Interviewer: What is the target?

Designer: A LysR family transcriptional regulator from Bacteroidota, possibly just one domain of it.

Interviewer: And the site?

Designer: A largely helical surface, with some strand and loop alongside, bound in the model by a nanobody. All structures and binding effects here come from prediction, not laboratory measurement.

Interviewer: Here is the target sequence: MTELKTEFTGKLYLEVKGERVIGPGRVELLERIQESGSIRQAALQMKMSYRQAWQFIDHMNTHLGEPVIVSSRGGKGGGKAAITPKGLEVIALFKAFHAEFQQFLRNKNSQTEF

And the starting nanobody, numbered sequentially along the chain: EVQLLESGGGLVQPGGSLRLSCAASGRTDDIIAMAWFRQAPGKERELVSEISFGGSTKYADSVKGRFTISRDNSKNTLYLQMNSLKPEDTAVYYCNALADEDGVAVEYWGQGTLVTVSS

The predicted pose of the binder on its target:
């Protein structure tokens, strides 16, 4: 009899008033901007256009009530970008909760038989 | 998953006005920004105006003060009010929607509507 391998999985999001604002992909975008100082560089690394990355950032800045990223200039060619204290807080909070969430899934998968 | 249906293009004299509309249907909950692009014959497609879900707007320098982008959130409809039209505004105008689909950026395009500004 072949044993069936199963695994519960899930994705964690932070919502604000029903809007998905922070998730694993957006945290990665923030971290790549933090590392490079460049929205354009981070967008290239994530296979996004600059416009797409800018809109993700604008969406976060708007819905969190204060900026997570600030840049010196908008428009073509990009500018320099920096993560804010709020951005660092959001990353840290999300990653901590995400680690707890993943541990919960590992515990449940080890306890479940099919 | 998102369909965009444009309307409102046509022939207009210089100095005239047009209002473009774009109705979004399908899985619209993931849309975070909408925009108007245009492409004149032999030219690259260019951003005309963009509106973010939070209401922030952008305009190309060539249309500032003449064009106004707006969105009716209750009807998922994007508008572009075009005033003081010039022959240089002649182009096919495209509606665009940017969606965040489970962390993946996805763009949807309408079929385009022709605006001709001519004497």
């Amino acid at each position: 009899m072949t044993e069936l391998k199963t695994e519960f999985t899930g994705k964690l999001y932070l919502e604000v008033k029903g809007e998905r604002v922070i998730g694993p992909g957006r945290v990665e975008l923030l971290e790549r901007i933090q590392e490079s100082g460049s929205i354009r560089q981070a967008a290239l690394q994530m296979k996004m256009s600059y416009r797409q990355a800018w809109q993700f950032i604008d969406h976060m800045n708007t819905h969190l009530g204060e900026p997570v990223i600030v840049s010196s200039r908008g428009g073509k060619g990009g500018g320099k970008a920096a993560i804010t204290p709020k951005g660092l807080e959001v990353i840290a909070l999300f990653k901590a909760f995400h680690a707890e969430f993943q541990q919960f899934l590992r515990n449940k998968n080890s306890q479940t038989e099919f | 998953e998102v369909q965009l249906l444009e309307s409102g293009g046509g022939l207009v004299q210089p100095g005239g006005s047009l209002r473009l509309s774009c109705a979004a249907s399908g899985r619209t909950d993931d849309i975070i920004a909408m925009a108007w692009f245009r492409q004149a014959p032999g030219k690259e497609r260019e951003l005309v105006s963009e509106i973010s879900f939070g209401g922030s707007t952008k305009y190309a320098d060539s249309v500032k003060g003449r064009f106004t982008i707006s969105r009716d959130n209750s009807k998922n409809t994007l508008y572009l009010q075009m005033n003081s039209l010039k022959p240089e505004d002649t182009a096919v105008y495209y509606c665009n929607a940017l969606a965040d689909e489970d962390g993946v950026a996805v763009e949807y395009w309408g079929q385009g509507t022709l605006v001709t500004v001519s004497s």

Imagine changing aspartate 30 to serine in CDR1 and phenylalanine 53 to aspartate in CDR2. How does affinity compare?

Designer: It is predicted to be higher. Position 30 has no steady contact either way. Phe53 packs against target Glu19 and His63, whereas Asp53 hydrogen-bonds to His59 and His63 and rests against His59. Those bonds may outweigh the like charge of nearby Glu19, though neither edit is isolated. This becomes the parent, the best design so far, on which further edits build.

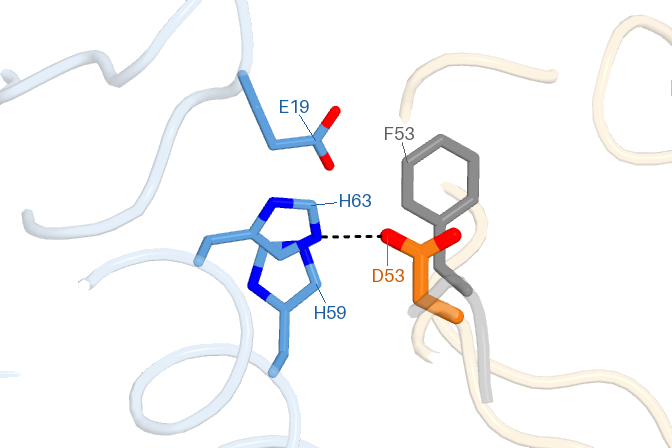
Phenylalanine 53 to aspartate near Glu19, His59 and His63, with the old side chain gray, the new one orange and target residues blue. Throughout, dashed lines are the polar contacts of just the one model drawn; the discussion ignores those that don't recur across predictions.

Interviewer: Say we change isoleucine 32 to leucine in CDR1 and aspartate 102 to glutamate in CDR3. Gain, loss or no real change?

Designer: A predicted loss. Leu32 keeps isoleucine's contacts with target Gln55, Phe56 and His59. Glu102 retains the salt bridge to target Lys11 but loses the one to Arg20 and the hydrogen bond to Tyr13. Its extra length may fit poorly, but either edit could be responsible.

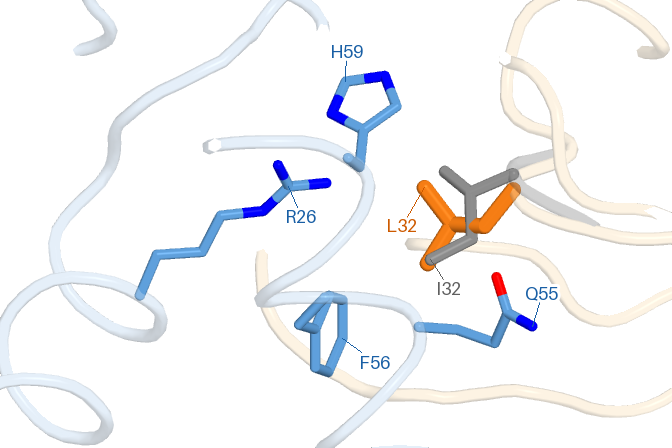
Isoleucine 32 to leucine, with target Arg26, Gln55, Phe56 and His59.

Interviewer: Which way does affinity move with asparagine 96 to alanine, in CDR3?

Designer: Downward, in the prediction. Asn96 hydrogen-bonds to target Arg51. Alanine's methyl cannot do that and finds no steady contact, which probably explains the cost.

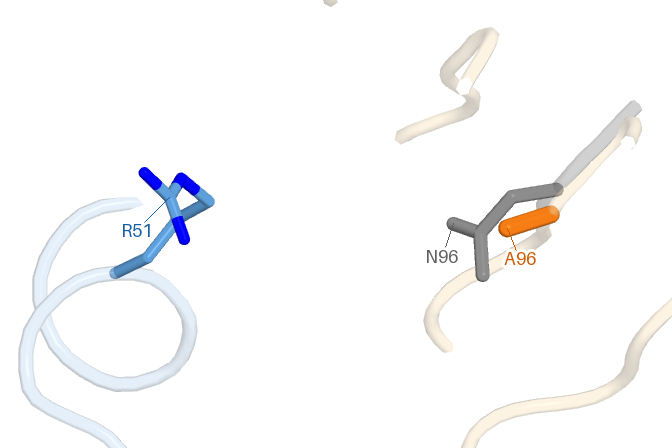
Asparagine 96 to alanine, beside target Arg51.

Interviewer: Do leucine 98 to isoleucine and aspartate 100 to lysine, both in CDR3, improve binding?

Designer: No, predicted binding is far worse, with no reliable placement of the nanobody. In the parent, Leu98 packs against target Gln52 and Gln55, while Asp100 pairs with Arg26 and touches Phe56. Lysine could turn that attraction into repulsion, although isoleucine's different branching may contribute.

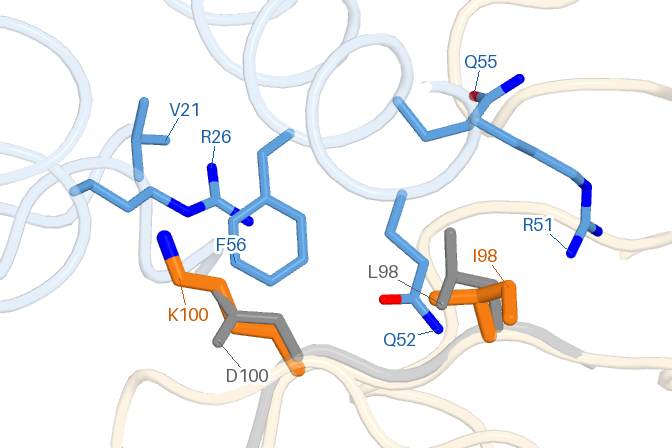
Leucine 98 to isoleucine and aspartate 100 to lysine, overlaid on the parent's pose near target Arg26, Gln52, Gln55 and Phe56.

Interviewer: Is leucine 98 to threonine better, worse or the same?

Designer: Worse, by the prediction. Thr98 hydrogen-bonds to target Gln55 but no longer packs against Gln52. Binder Ser52 and Glu107 also lose hydrogen bonds to Gln55 and Gln52 respectively, and binder Glu50 stops packing on Arg51. Leucine's bulk seems to support the surrounding contacts.

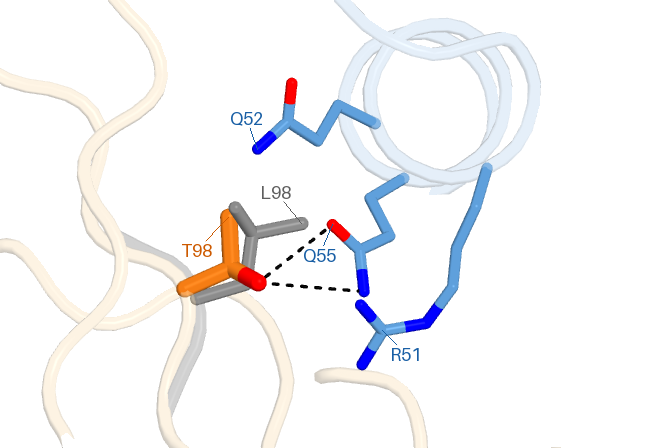
Leucine 98 to threonine, with target Arg51, Gln52 and Gln55.

Interviewer: Picture the parent with isoleucine 32 to valine and aspartate 102 to serine. How does affinity compare?

Designer: It is predicted to be comparable, so the parent stays. Val32 keeps target Phe56 and His59 but loses Gln55. Ser102 gives up aspartate's salt bridges and hydrogen bond, only grazing target Lys11 and Tyr13. Either those interactions are dispensable or the smaller residue at 32 compensates.

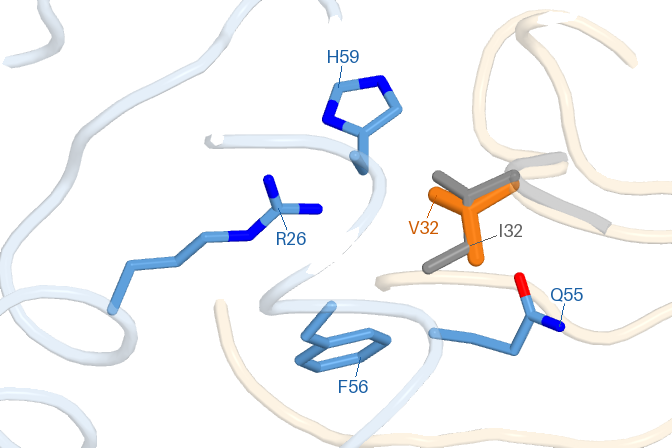
Isoleucine 32 to valine, with target Arg26, Gln55, Phe56 and His59.

Interviewer: Suppose we make aspartate 53 to leucine and, in CDR3, glutamate 107 to methionine. Gain or loss?

Designer: A large predicted loss, with no dependable pose. Leucine cannot reproduce Asp53's hydrogen bonds to the target histidines, and methionine cannot replace Glu107's salt bridge to target Arg51 and hydrogen bond to Gln52. Both remove polar partners, so the blame cannot be divided.

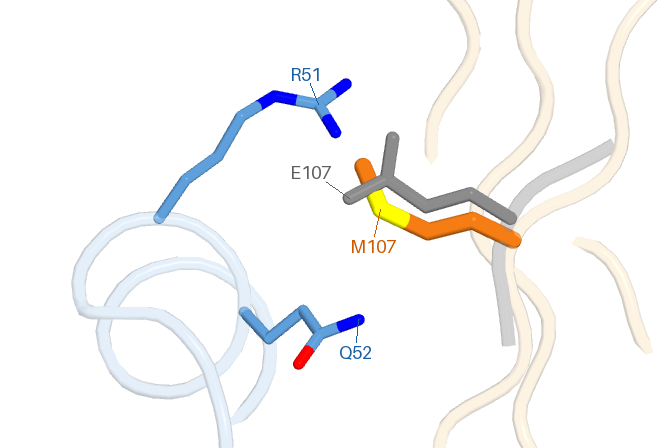
Glutamate 107 to methionine, beside target Arg51 and Gln52.

Interviewer: Where does affinity go with aspartate 53 to serine and glycine 54 to glutamine, in CDR2?

Designer: The prediction moves downward. Ser53 merely brushes target His59 and His63, and binder Ser52 loses its bond to Gln55. Gln54 packs against target Thr62, which glycine hardly reaches. The lost hydrogen bonds may matter more than that packing, or replacing glycine may strain the loop.

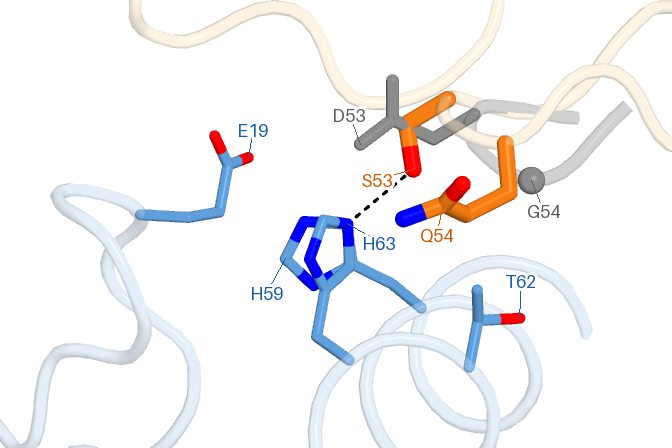
Aspartate 53 to serine and glycine 54 to glutamine, with target Glu19, His59, Thr62 and His63.

Interviewer: Do serine 52 to asparagine and lysine 58 to arginine, also in CDR2, help?

Designer: No, the variant is expected to bind worse. Asn52 keeps serine's hydrogen bond to target Asp58 but trades Gln55 for Thr62. Arg58 loses lysine's faint contact with target Trp54, and binder Glu50 no longer packs on Arg51. These small shifts don't single out a cause.

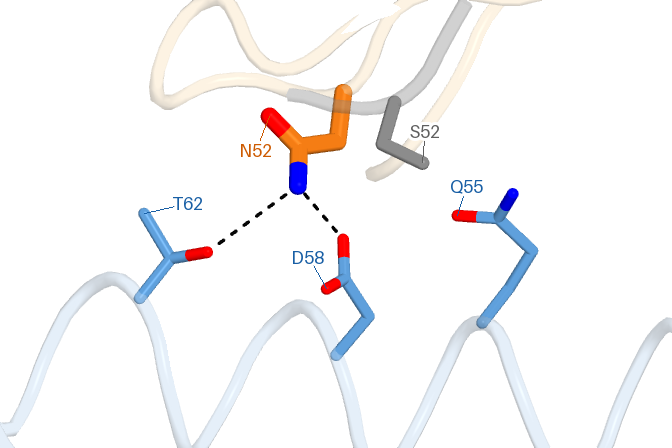
Serine 52 to asparagine, with target Gln55, Asp58 and Thr62.

Interviewer: How does aspartate 100 to threonine rank against the parent?

Designer: Far worse in predicted binding, and the complex becomes uncertain. Threonine is similar in size but neutral, so it cannot form the salt bridge with target Arg26. This lone edit suggests that the negative charge matters here.

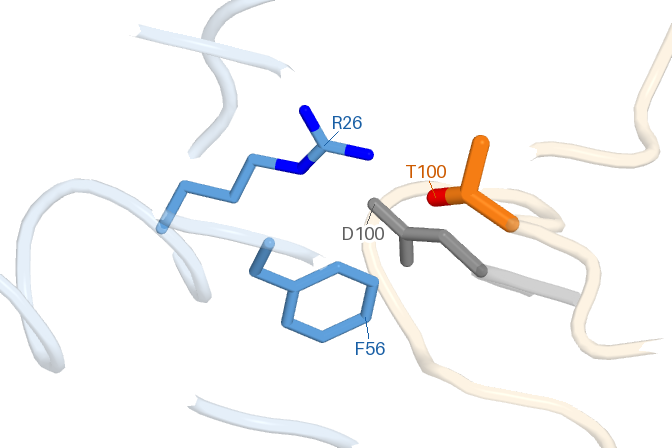
Aspartate 100 to threonine, beside target Arg26 and Phe56.

Interviewer: Imagine only glutamate 50 to tryptophan, in CDR2. Higher affinity, lower or comparable?

Designer: Lower, as modelled. Trp50 packs against target Gln55 and Asp58, but gives up the salt bridge to Arg51 and hydrogen bond to Gln55. Binder Ser56 and Leu98 gain contacts, while binder Ile32, Ser52 and Asp53 lose some. The large ring seems a poor substitute for an acid facing arginine.

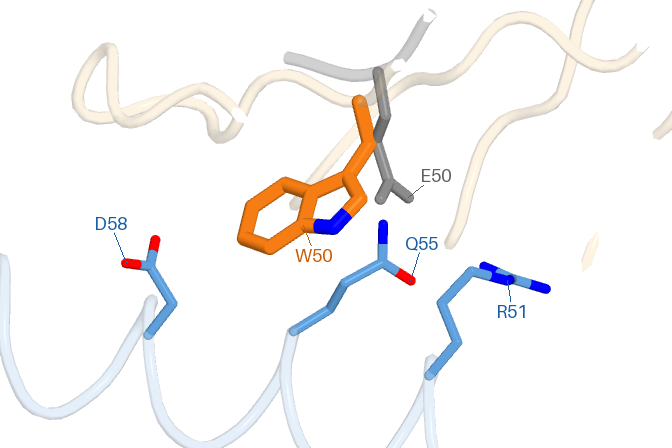
Glutamate 50 to tryptophan, with target Arg51, Gln55 and Asp58.

Interviewer: Say we combine isoleucine 32 to threonine with glutamate 107 to glutamine. Gain, loss or neither?

Designer: A large computed loss, without a trustworthy pose. Threonine brings a hydroxyl to where isoleucine packs against target Phe56, and glutamine removes the charge that pairs with target Arg51. Either could be costly.

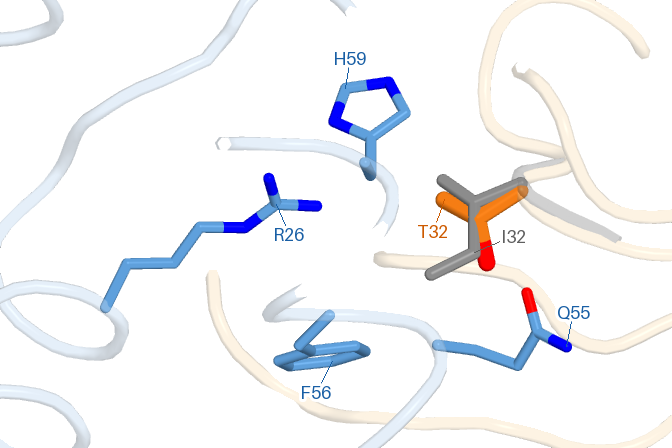
Isoleucine 32 to threonine, from the variant overlaid on the parent's pose, with target Arg26, Gln55, Phe56 and His59.

Interviewer: Which direction does isoleucine 32 to threonine take affinity by itself?

Designer: Steeply downward in the prediction, again with no convincing placement. This edit alone suffices, so the previous variant says little about binder Glu107. Threonine is shaped like valine, which is tolerated alongside another edit, so polarity is the likely problem.

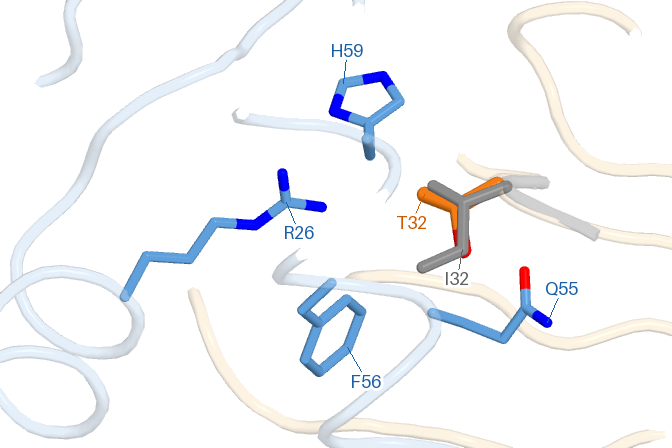
Isoleucine 32 to threonine alone, with target Arg26, Gln55, Phe56 and His59.

Interviewer: Does isoleucine 32 to phenylalanine strengthen binding?

Designer: No, predicted binding is far worse. The ring still packs against target Gln55, Phe56 and His59. Binder Leu98 gains contact with Arg51, and binder Ser52 loses its bond to Gln55. Those contacts hardly explain so large a drop, though crowding might.

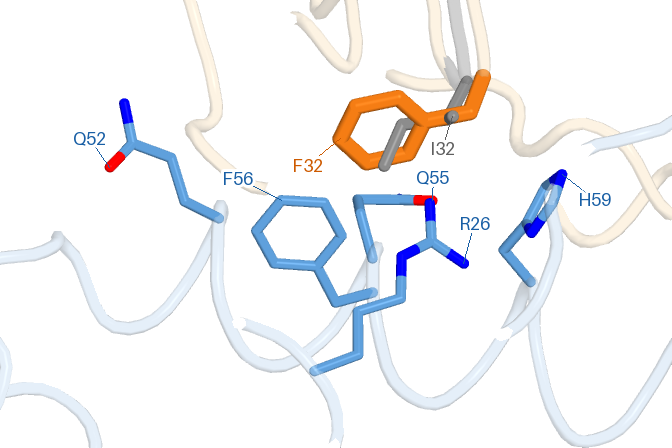
Isoleucine 32 to phenylalanine, with target Arg26, Gln52, Gln55, Phe56 and His59.

Interviewer: And isoleucine 32 to asparagine: better, worse or the same?

Designer: Far worse, according to the model, which cannot settle on a pose. As with threonine, a polar group beside target Phe56 may shed water without finding a bonding partner.

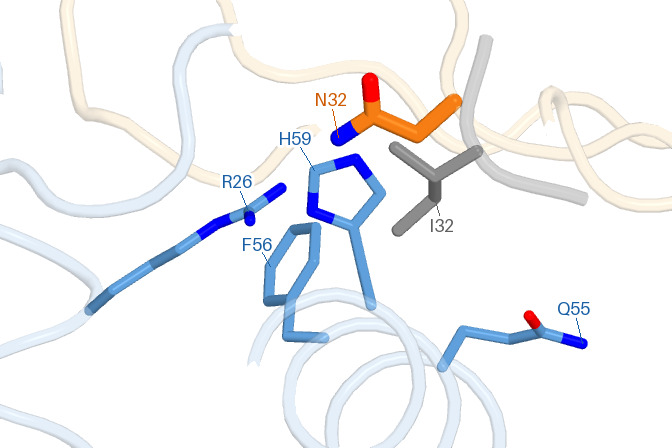
Isoleucine 32 to asparagine, with target Arg26, Gln55, Phe56 and His59.

Interviewer: Consider aspartate 100 to leucine with glutamate 107 to serine. How does affinity compare?

Designer: It is predicted to be much lower, with no reliable complex. The acids that pair with target Arg26 and Arg51 are both gone. That fits the earlier losses at position 100, while the share from 107 remains unknown.

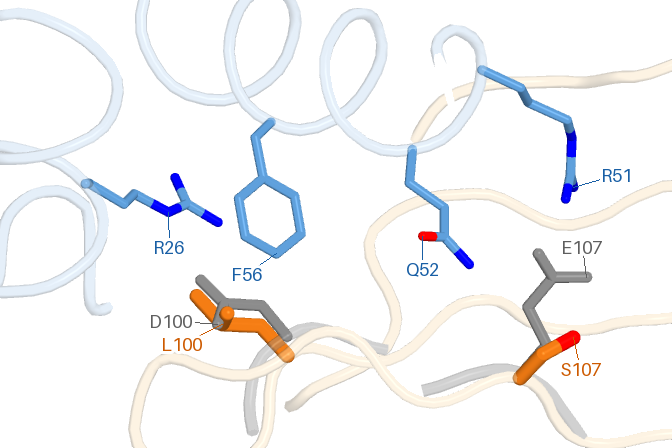
Aspartate 100 to leucine and glutamate 107 to serine, overlaid on the parent's pose with target Arg26, Arg51, Gln52 and Phe56.

Interviewer: Suppose we make isoleucine 32 to alanine. Gain, loss or no real change?

Designer: A predicted gain, making this the new parent. Ala32 still packs against target Gln55, Phe56 and His59, and binder Leu98 now reaches Phe56 too. A small nonpolar side chain may let the surfaces sit closer. The gain comes despite binder Ser52 and Asp102 losing hydrogen bonds to Gln55 and Tyr13, and binder Arg27 approaching the like-charged target Arg20.

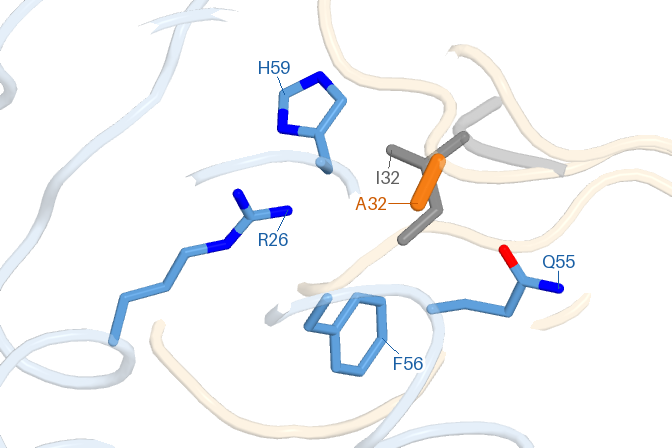
Isoleucine 32 to alanine, with target Arg26, Gln55, Phe56 and His59.

Interviewer: Which way does affinity move with alanine 99 to proline and alanine 105 to tyrosine, in CDR3?

Designer: Sharply downward, as computed. Pro99 only skims target Gln52 and Phe56. Tyr105 adds target Met46 and Met48 to alanine's contacts with Gln52 and Phe56, but the pose shifts. Despite some gains elsewhere, binder Ala32 loses Phe56 and His59, and binder Glu50 stops packing on Arg51. Tyrosine's bulk or proline's rigidity could be displacing the nanobody.

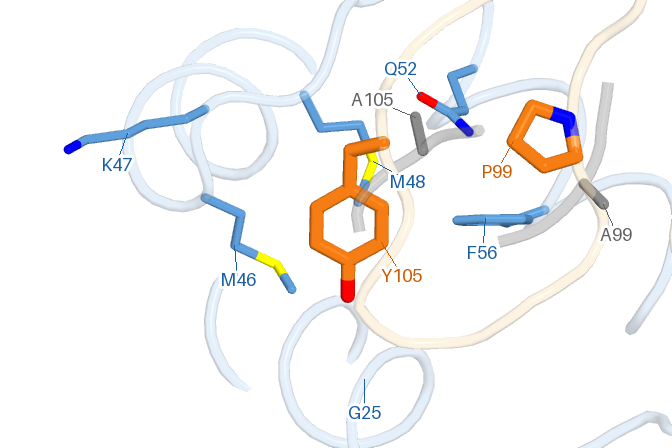
Alanine 105 to tyrosine and alanine 99 to proline, near target Met46, Met48, Gln52 and Phe56.

Interviewer: Which design is best overall?

Designer: The one carrying aspartate 30 to serine, isoleucine 32 to alanine and phenylalanine 53 to aspartate. It is predicted to bind far better than the start, with moderate confidence in the interface.

Its sequence is: EVQLLESGGGLVQPGGSLRLSCAASGRTDSIAAMAWFRQAPGKERELVSEISDGGSTKYADSVKGRFTISRDNSKNTLYLQMNSLKPEDTAVYYCNALADEDGVAVEYWGQGTLVTVSS

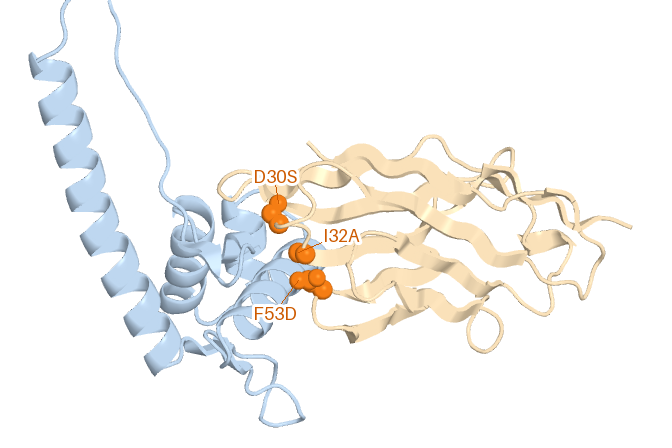
The final complex, with the target pale blue, the binder pale orange and side chains that differ from the start as orange spheres.

Interviewer: So what does this target want from a binder?

Designer: The predictions favor acids facing its arginines: Asp100 for target Arg26, and Glu50 for target Arg51. Glu107 also pairs with Arg51, though it is never changed alone. Around target Gln52, Gln55 and Phe56, they favor snug nonpolar packing from Ala32 and Leu98. They prefer asparagine to alanine at binder position 96 and, on evidence from paired edits only, Asp53 toward the target histidines.

They argue against polar or aromatic side chains at 32, removing the acids at 50 or 100, and combining proline at 99 with tyrosine at 105. On this surface, extra bulk can add contacts and still lower predicted affinity.